Mutations in a Nanobody Directed at a Bacterial TIR Domain-Containing Protein

The target is a TIR domain-containing protein from an unclassified member of the Acidobacteriota, and the binder is a nanobody; residues are numbered sequentially along each chain.

Target sequence: MSYKAFVSSTVKDIDLARDLAQRLEGAGIKVNAVDKAAASGEVISTKIKRALTEADEVFVILTQESLDNSNLMFEIGAASSLRKRITPIVVGLEPGELPSIIRNLKYVRYPDVGKYIEGLERQAKAA

Starting nanobody: QVQLQESGGGLVQAGGSLRLSCAASGNTYDFLRAGWYRQAPGKEREFVAAILYFGGTKYADSVKGRFTISRDNAKNTVYLQMNSLKPEDTAVYYCASRRGRYWGQGTQVTVSS

The predicted pose of the binder on its target:
């Protein structure tokens, strides 16, 4: 039926996250939530937790602004513990700048995002 | 930081065409989402067109079908092709990145009747 995505970013990259959500929805992929990784100690709402749990794929926006963001790393850990497909979207970073946890994931570099989404679109249409 | 430089403005008769250019230098990642705004004398700056991070474009209703935004990634340059120009298109046109986080100095477009 509907392929569902969750999009996570830092506050500084929310414009990237919102544009990605728009592109995914244009490809027939439902975006359950676009979440700003909250400041430390913030309680994750029931709505956000449900959106993450129901997602088929979790996209994580990574830029120079996000490399030191511990809340974003905690969201990656939560998605991993739920055995979610996690797809980091890497923008403006060299491979050597990526944390090891991200290098171990099947990440997508910014120039390749269009091709990646076209693949998901074909998959969604065939379902 | 990204530095933006507009060019291509000038005087043109109604019905004519102009192509504006915006060249980016410095940190080009701040230019991945880029657009054009304009400001006529005595009016607020208004949105004209934008290229989004992951493909796609947006246009103000007043310019749809007449203006086209495009990008040349090799030159780090964004263009605004303006066709069927009208006197009400007269304004200073500004290149902007990241929804106006960074601005160029502007280029004057004057459309005579």

Every structure and every change in binding described here was computed with a structure prediction model; nothing was measured in the laboratory.

Trial 1 made one mutation in the starting nanobody, the first parent: L32M, in the first binding loop, CDR1. Leu32 packed against Tyr110, which lies on a helix of the target. Computed binding went down, and the parent was kept. The model did not settle on a reliable position for Met32. Both side chains are nonpolar and similar in size, so the contacts offer no clear explanation; methionine's greater flexibility may have played a part.

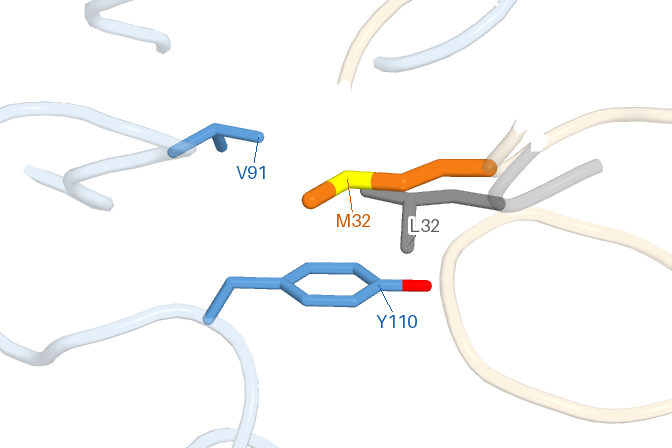
Close-up of L32M, with the old side chain in gray, the new one in orange, and the target's Val91 and Tyr110 in blue. Only one of the repeated predictions is pictured each time, with dashes for its possible hydrogen bonds; the text goes by what most predictions agree on, which may be fewer bonds.

Trial 2 turned to the second loop, CDR2, with F54I. In the parent, Phe54 was packed among the target's Leu16, Asp19, Leu20, Arg23, Tyr110 and Val113, a largely helical surface with a greasy center. The mutation was predicted to weaken binding, so Phe54 stayed. Ile54 had no dependable placement. Isoleucine is also hydrophobic, but it is smaller and lacks an aromatic ring, so it probably covered less of this broad patch.

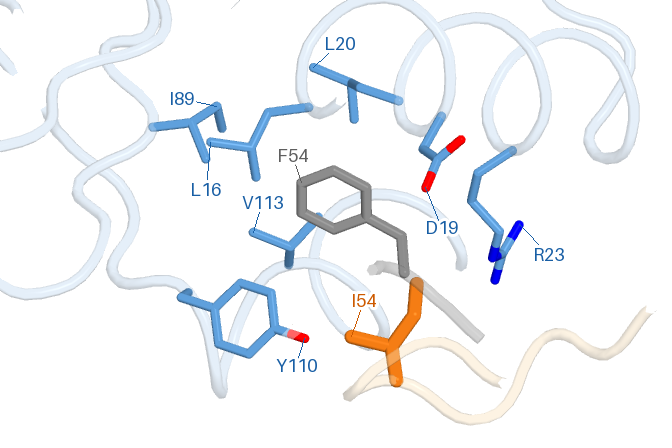
Close-up of F54I, the variant laid onto the earlier design's pose, with target residues including Leu16, Asp19, Tyr110 and Val113.

Trial 3 combined Y29A in CDR1 with Y53R and K58T in CDR2. Tyr29 made no steady contact with the target, and Lys58 only grazed Gln22. Tyr53 did much more: its side chain hydrogen-bonded to Asp15 and packed on Asp15, Leu16 and Asp19, while its backbone hydrogen-bonded to Asp19 and Tyr110. Computed binding fell, and none of the three mutations was carried forward. No new contacts could be assigned with confidence. Replacing the well-connected Tyr53 is a plausible cause, although the trial cannot separate it from its companions.

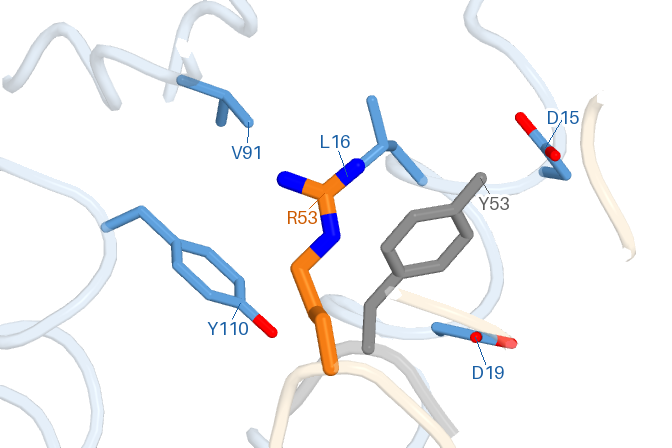
Close-up of Y53R, the variant laid onto the earlier design's pose, with the target's Asp15, Leu16, Asp19, Val91 and Tyr110.

Trial 4 changed three residues that all touched the target: L32M, Y53A and F54H. Leu32 lay against Tyr110, Tyr53 held Asp15 and packed along the helix to Asp19, and Phe54 filled the patch between Leu16 and Val113. Together the mutations were predicted to weaken binding, and the parent remained in place. None of the new side chains was positioned reliably. A likely reason is the loss of nonpolar and aromatic surface, since alanine is small and histidine is more polar than phenylalanine.

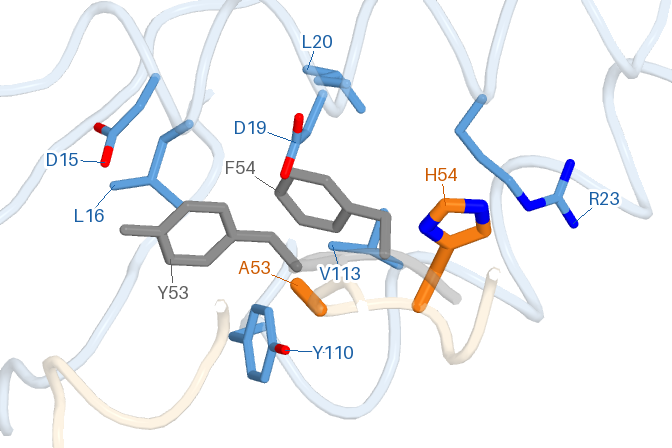
Close-up of Y53A and F54H, the variant laid onto the earlier design's pose, with target residues including Asp15, Leu16, Asp19, Tyr110 and Val113.

Trial 5 isolated position 53 with Y53W, exchanging one aromatic residue for another. The tyrosine it replaced combined a side-chain hydrogen bond to Asp15 with packing on Asp15, Leu16 and Asp19. The outcome was lower computed binding, and Tyr53 was retained. The model gave no trustworthy contacts for Trp53. Because the aromatic character was preserved, the larger size of tryptophan may have been the difficulty.

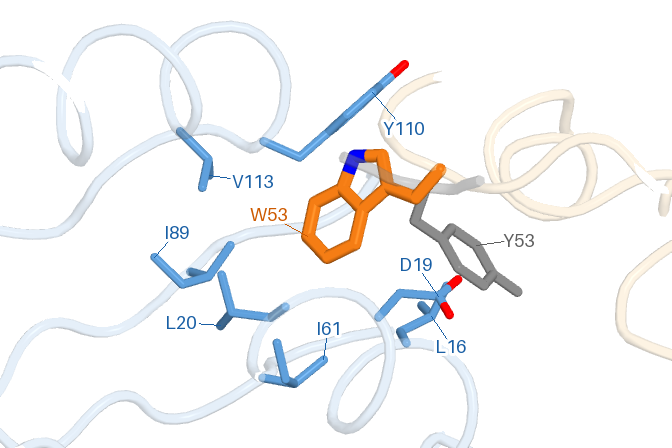
Close-up of Y53W, with target residues including Leu16, Asp19, Leu20, Tyr110 and Val113.

Trial 6 joined R33G and A34T in CDR1 to G100P in the third loop, CDR3. Arg33 packed on the target's Asp19 and formed a salt bridge with it, whereas Ala34 and Gly100 had no steady target contact. The set was predicted to weaken binding and was dropped. The altered residues could not be placed with certainty. Glycine has no charged side chain to pair with Asp19, which probably contributed, though the other two mutations may have mattered too.

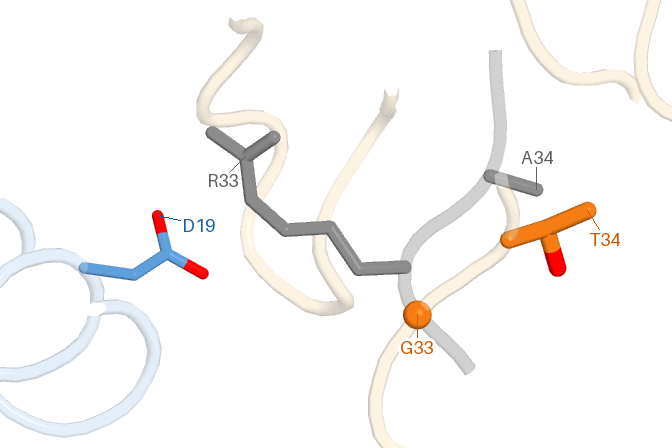
Close-up of R33G and A34T near the target's Asp19.

Trial 7 introduced L32D, R33S and Y53H. These replaced the contact with Tyr110, the salt bridge to Asp19, and the tyrosine that bonded to Asp15 and packed beside it. Computed binding decreased, leaving the parent as before. No well-defined contacts emerged for the new residues. Charge offers one likely reason: the trial removed a positive side chain and added a negative one close to a target surface that carries Asp15 and Asp19.

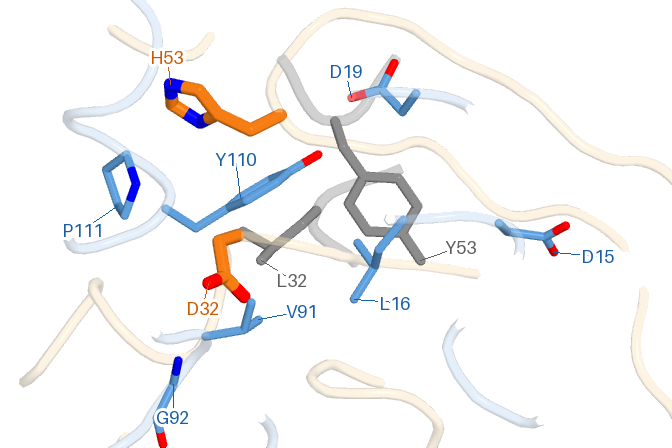
Close-up of L32D and Y53H, with target residues including Asp15, Leu16, Asp19, Tyr110 and Pro111.

Trial 8 altered three neighbors in CDR2: L52K, Y53K and F54D. Leu52 packed on Asp19, Tyr53 reached Asp15, Leu16 and Asp19, and Phe54 lay over the nonpolar patch that includes Leu20 and Val113. The combination was predicted to weaken binding and was not kept. Its contacts were too uncertain to interpret individually. Lysine could in principle attract the target's aspartates, but the swap also put three charged side chains where hydrophobic and aromatic ones had packed, which is probably why it fared poorly.

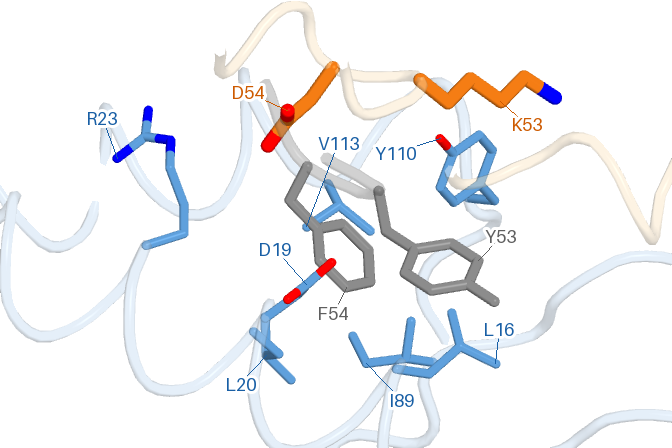
Close-up of Y53K and F54D, the variant laid onto the earlier design's pose, with target residues including Leu16, Asp19, Leu20, Tyr110 and Val113.

Trial 9 used gentler substitutions at two contact positions, R33K and Y53F, along with Y29R. Arg33 was paired with Asp19, Tyr53 had its hydrogen bond to Asp15, and Tyr29 still lacked a steady partner. Computed binding went down here as well, and the parent stood. The model could not fix the new side chains in place. Phenylalanine keeps the ring but lacks tyrosine's hydroxyl group, so a lost hydrogen bond may have contributed; the trial does not isolate that effect.

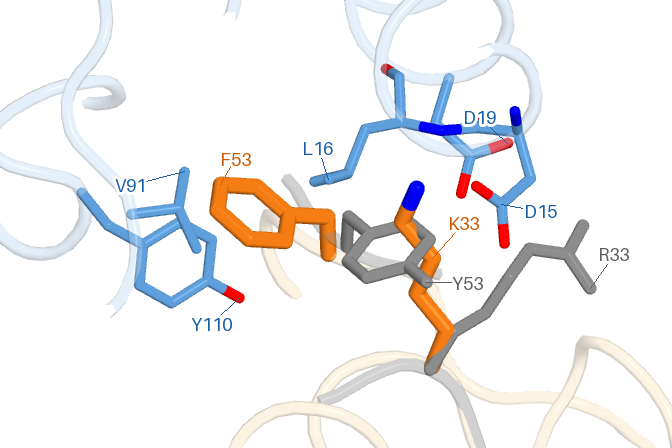
Close-up of R33K and Y53F, the variant laid onto the earlier design's pose, with the target's Asp15, Leu16, Asp19, Val91 and Tyr110.

Trial 10 returned to position 32 alone, with L32A. The leucine's contact was its packing on Tyr110. This mutation was predicted to strengthen binding, and the design carrying Ala32 became the new parent. Ala32 still touched Tyr110, but the whole pose shifted. Arg33 exchanged its salt bridge with Asp19 for ones with Asp13 and Asp15, and its side chain hydrogen-bonded to the backbone of Lys12. Tyr53 lost its hydrogen bond to Asp15 and its packing there. The smaller alanine probably allowed this rearrangement, with Arg33's new charge pairs making up for what was lost.

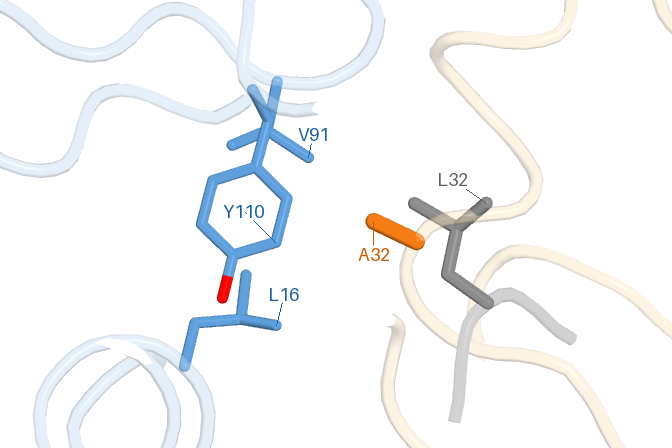
Close-up of L32A, with the target's Leu16, Val91 and Tyr110.

Trial 11 tested N27T, A32W and G56K on the Ala32 parent. Asn27 had no steady contact, Ala32 packed on Tyr110, and Gly56, in CDR2, hydrogen-bonded to Asp19 through its backbone. Computed binding dropped sharply, so the parent was unchanged. None of the replacements had a reliable pose. Tryptophan is far larger than alanine and may have been too bulky beside Tyr110, but the other mutations could share the blame.

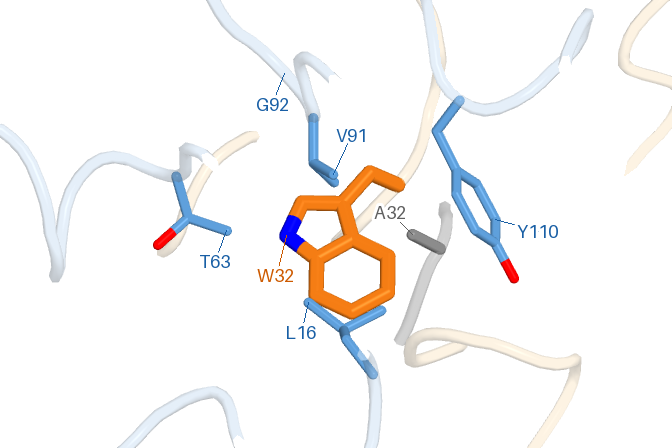
Close-up of A32W, with target residues including Leu16, Val91, Gly92 and Tyr110.

Trial 12 made the single mutation D30S in CDR1. Asp30 came only marginally close to Gly92, in a loop of the target. Even so, the mutation was predicted to weaken binding greatly, and Asp30 was retained. Ser30 could not be placed confidently. Serine is smaller and uncharged, but so slight a contact does not explain so large a loss.

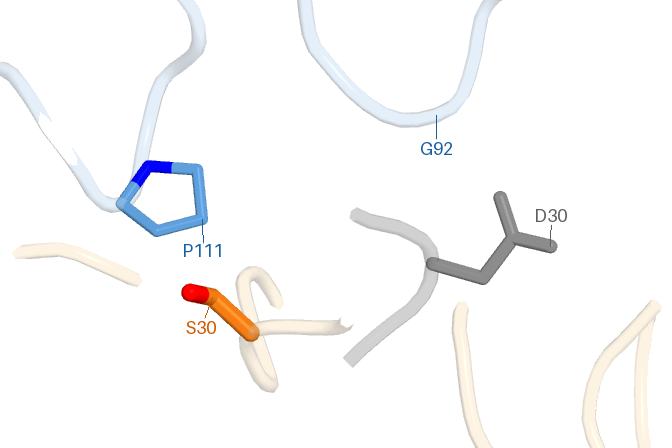
Close-up of D30S, the variant laid onto the earlier design's pose, with the target's Gly92 and Pro111.

Trial 13 brought together A32L, F54W and R98K. The first restored the starting residue at position 32, beside Tyr110. Phe54 packed on Asp19, Leu20, Arg23, Tyr110 and Val113, with a backbone hydrogen bond to Asp19, while Arg98, in CDR3, had no steady contact. A large fall in computed binding followed, and all three mutations were left behind. The new residues had no clear placement. Tryptophan's extra bulk may have fitted poorly where phenylalanine had packed, though the result belongs to the group.

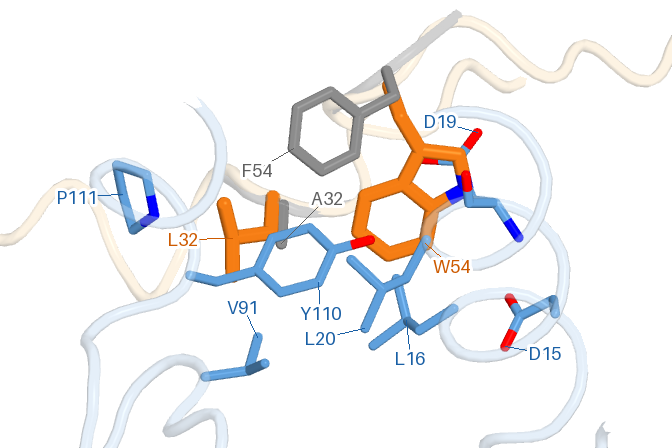
Close-up of A32L and F54W, the variant laid onto the earlier design's pose, with target residues including Leu16, Asp19, Leu20, Tyr110 and Pro111.

Trial 14 combined A32I, L52W and G56H. Before the change, Ala32 packed on Tyr110, Leu52 packed on Asp15 and Asp19, and Gly56 offered its backbone to Asp19. The set was predicted to strengthen binding by a large margin, and all three mutations entered the new parent. Ile32 packed on both Tyr110 and Pro111, and Trp52 added Leu16 to the contacts with Asp15 and Asp19. His56 hydrogen-bonded to Asp15, packed on Asp15, Arg18 and Asp19, and kept the backbone bond. As the pose shifted, Lys58 formed a salt bridge with Asp15, despite lying near the like-charged Arg18, while Arg33 lost its polar contacts. The larger side chains probably helped by covering more of the helix, but their separate shares are unknown.

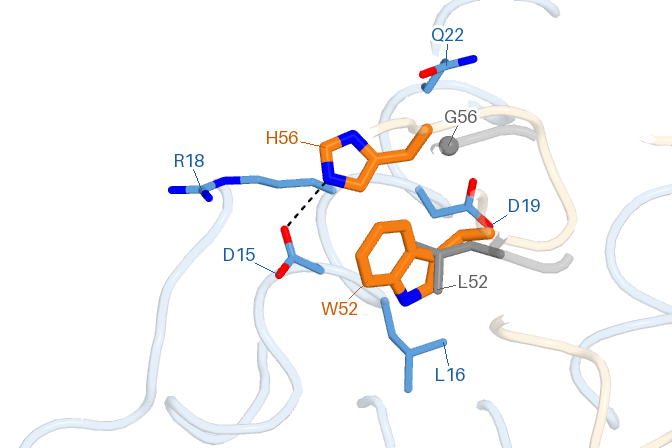
Close-up of L52W and G56H, with the target's Asp15, Leu16, Arg18, Asp19 and Gln22.

Trial 15 applied Y29V, R33A and R98A. In this parent, Tyr29 packed on Arg109 and Pro111, while neither Arg33 nor Arg98 had a steady target contact. Together the mutations were predicted to strengthen binding, and the resulting design became the parent. Val29 packed on Val91, on a strand of the target, and the two new alanines touched nothing steadily. Arg99, itself unmutated, gained salt bridges with Asp13 and Glu65. Those charge pairs plausibly account for part of the gain, though which mutation favored them cannot be told.

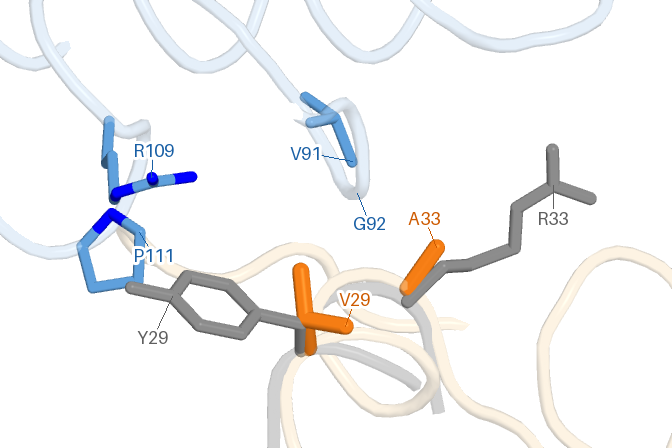
Close-up of Y29V and R33A, with the target's Val91, Gly92, Arg109 and Pro111.

Trial 16 tried I32P, Y53R and R99K. Ile32 and Tyr53 both packed on Tyr110 and Pro111, and Tyr53's backbone hydrogen-bonded to Asp19. Arg99 bridged Asp13 and Glu65, and its side chain also bonded to the backbone of Lys12. Computed binding fell steeply, and the parent was retained. The substituted residues had no firm pose. Lysine keeps the positive charge of arginine, so charge loss at 99 is not the answer; replacing Tyr53's aromatic ring with a charged chain may have hurt, but the trial cannot single it out.

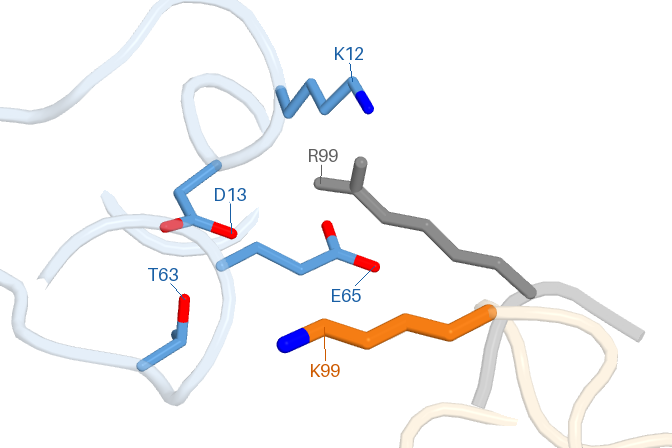
Close-up of R99K, the variant laid onto the earlier design's pose, with the target's Lys12, Asp13, Thr63 and Glu65.

The best design overall was the one from trial 15, which differs from the starting nanobody by Y29V, L32I, R33A, L52W, G56H and R98A. Its computed binding was far better than the start's, and its interface was predicted with confidence.

Best nanobody: QVQLQESGGGLVQAGGSLRLSCAASGNTVDFIAAGWYRQAPGKEREFVAAIWYFGHTKYADSVKGRFTISRDNAKNTVYLQMNSLKPEDTAVYYCASARGRYWGQGTQVTVSS

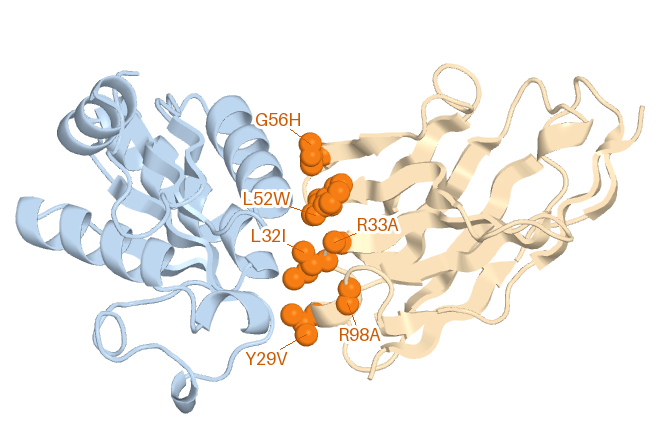
The whole final complex, with the target in pale blue, the binder in pale orange, and the side chains that differ from the start as orange spheres.

What the predictions favor for this target is a CDR2 surface rich in aromatic residues, set against the helix bearing Asp15, Leu16 and Asp19 and reaching toward Tyr110. Position 54 calls for phenylalanine: isoleucine alone weakened computed binding, and histidine, aspartate and tryptophan appeared only in losing groups. Position 53 favors tyrosine; tryptophan alone did worse, and no group that replaced this residue gained. Tryptophan at 52 and histidine at 56 are favored as part of a successful combination, not as proven individual gains. Lys58 is worth keeping for its salt bridge with Asp15.

In CDR1, position 32 suits a compact nonpolar side chain, but not by a simple size rule: alanine helped alone and isoleucine helped in company, while methionine alone did not. Asp30 should stay, although its contacts do not show why. Valine at 29 can meet Val91. Arginine at 33 seems dispensable only once the pose no longer relies on it. In CDR3, Arg99 is best kept to pair with Asp13 and Glu65. The main things to avoid are charged replacements within the aromatic patch and the assumption that a similar residue will serve equally well.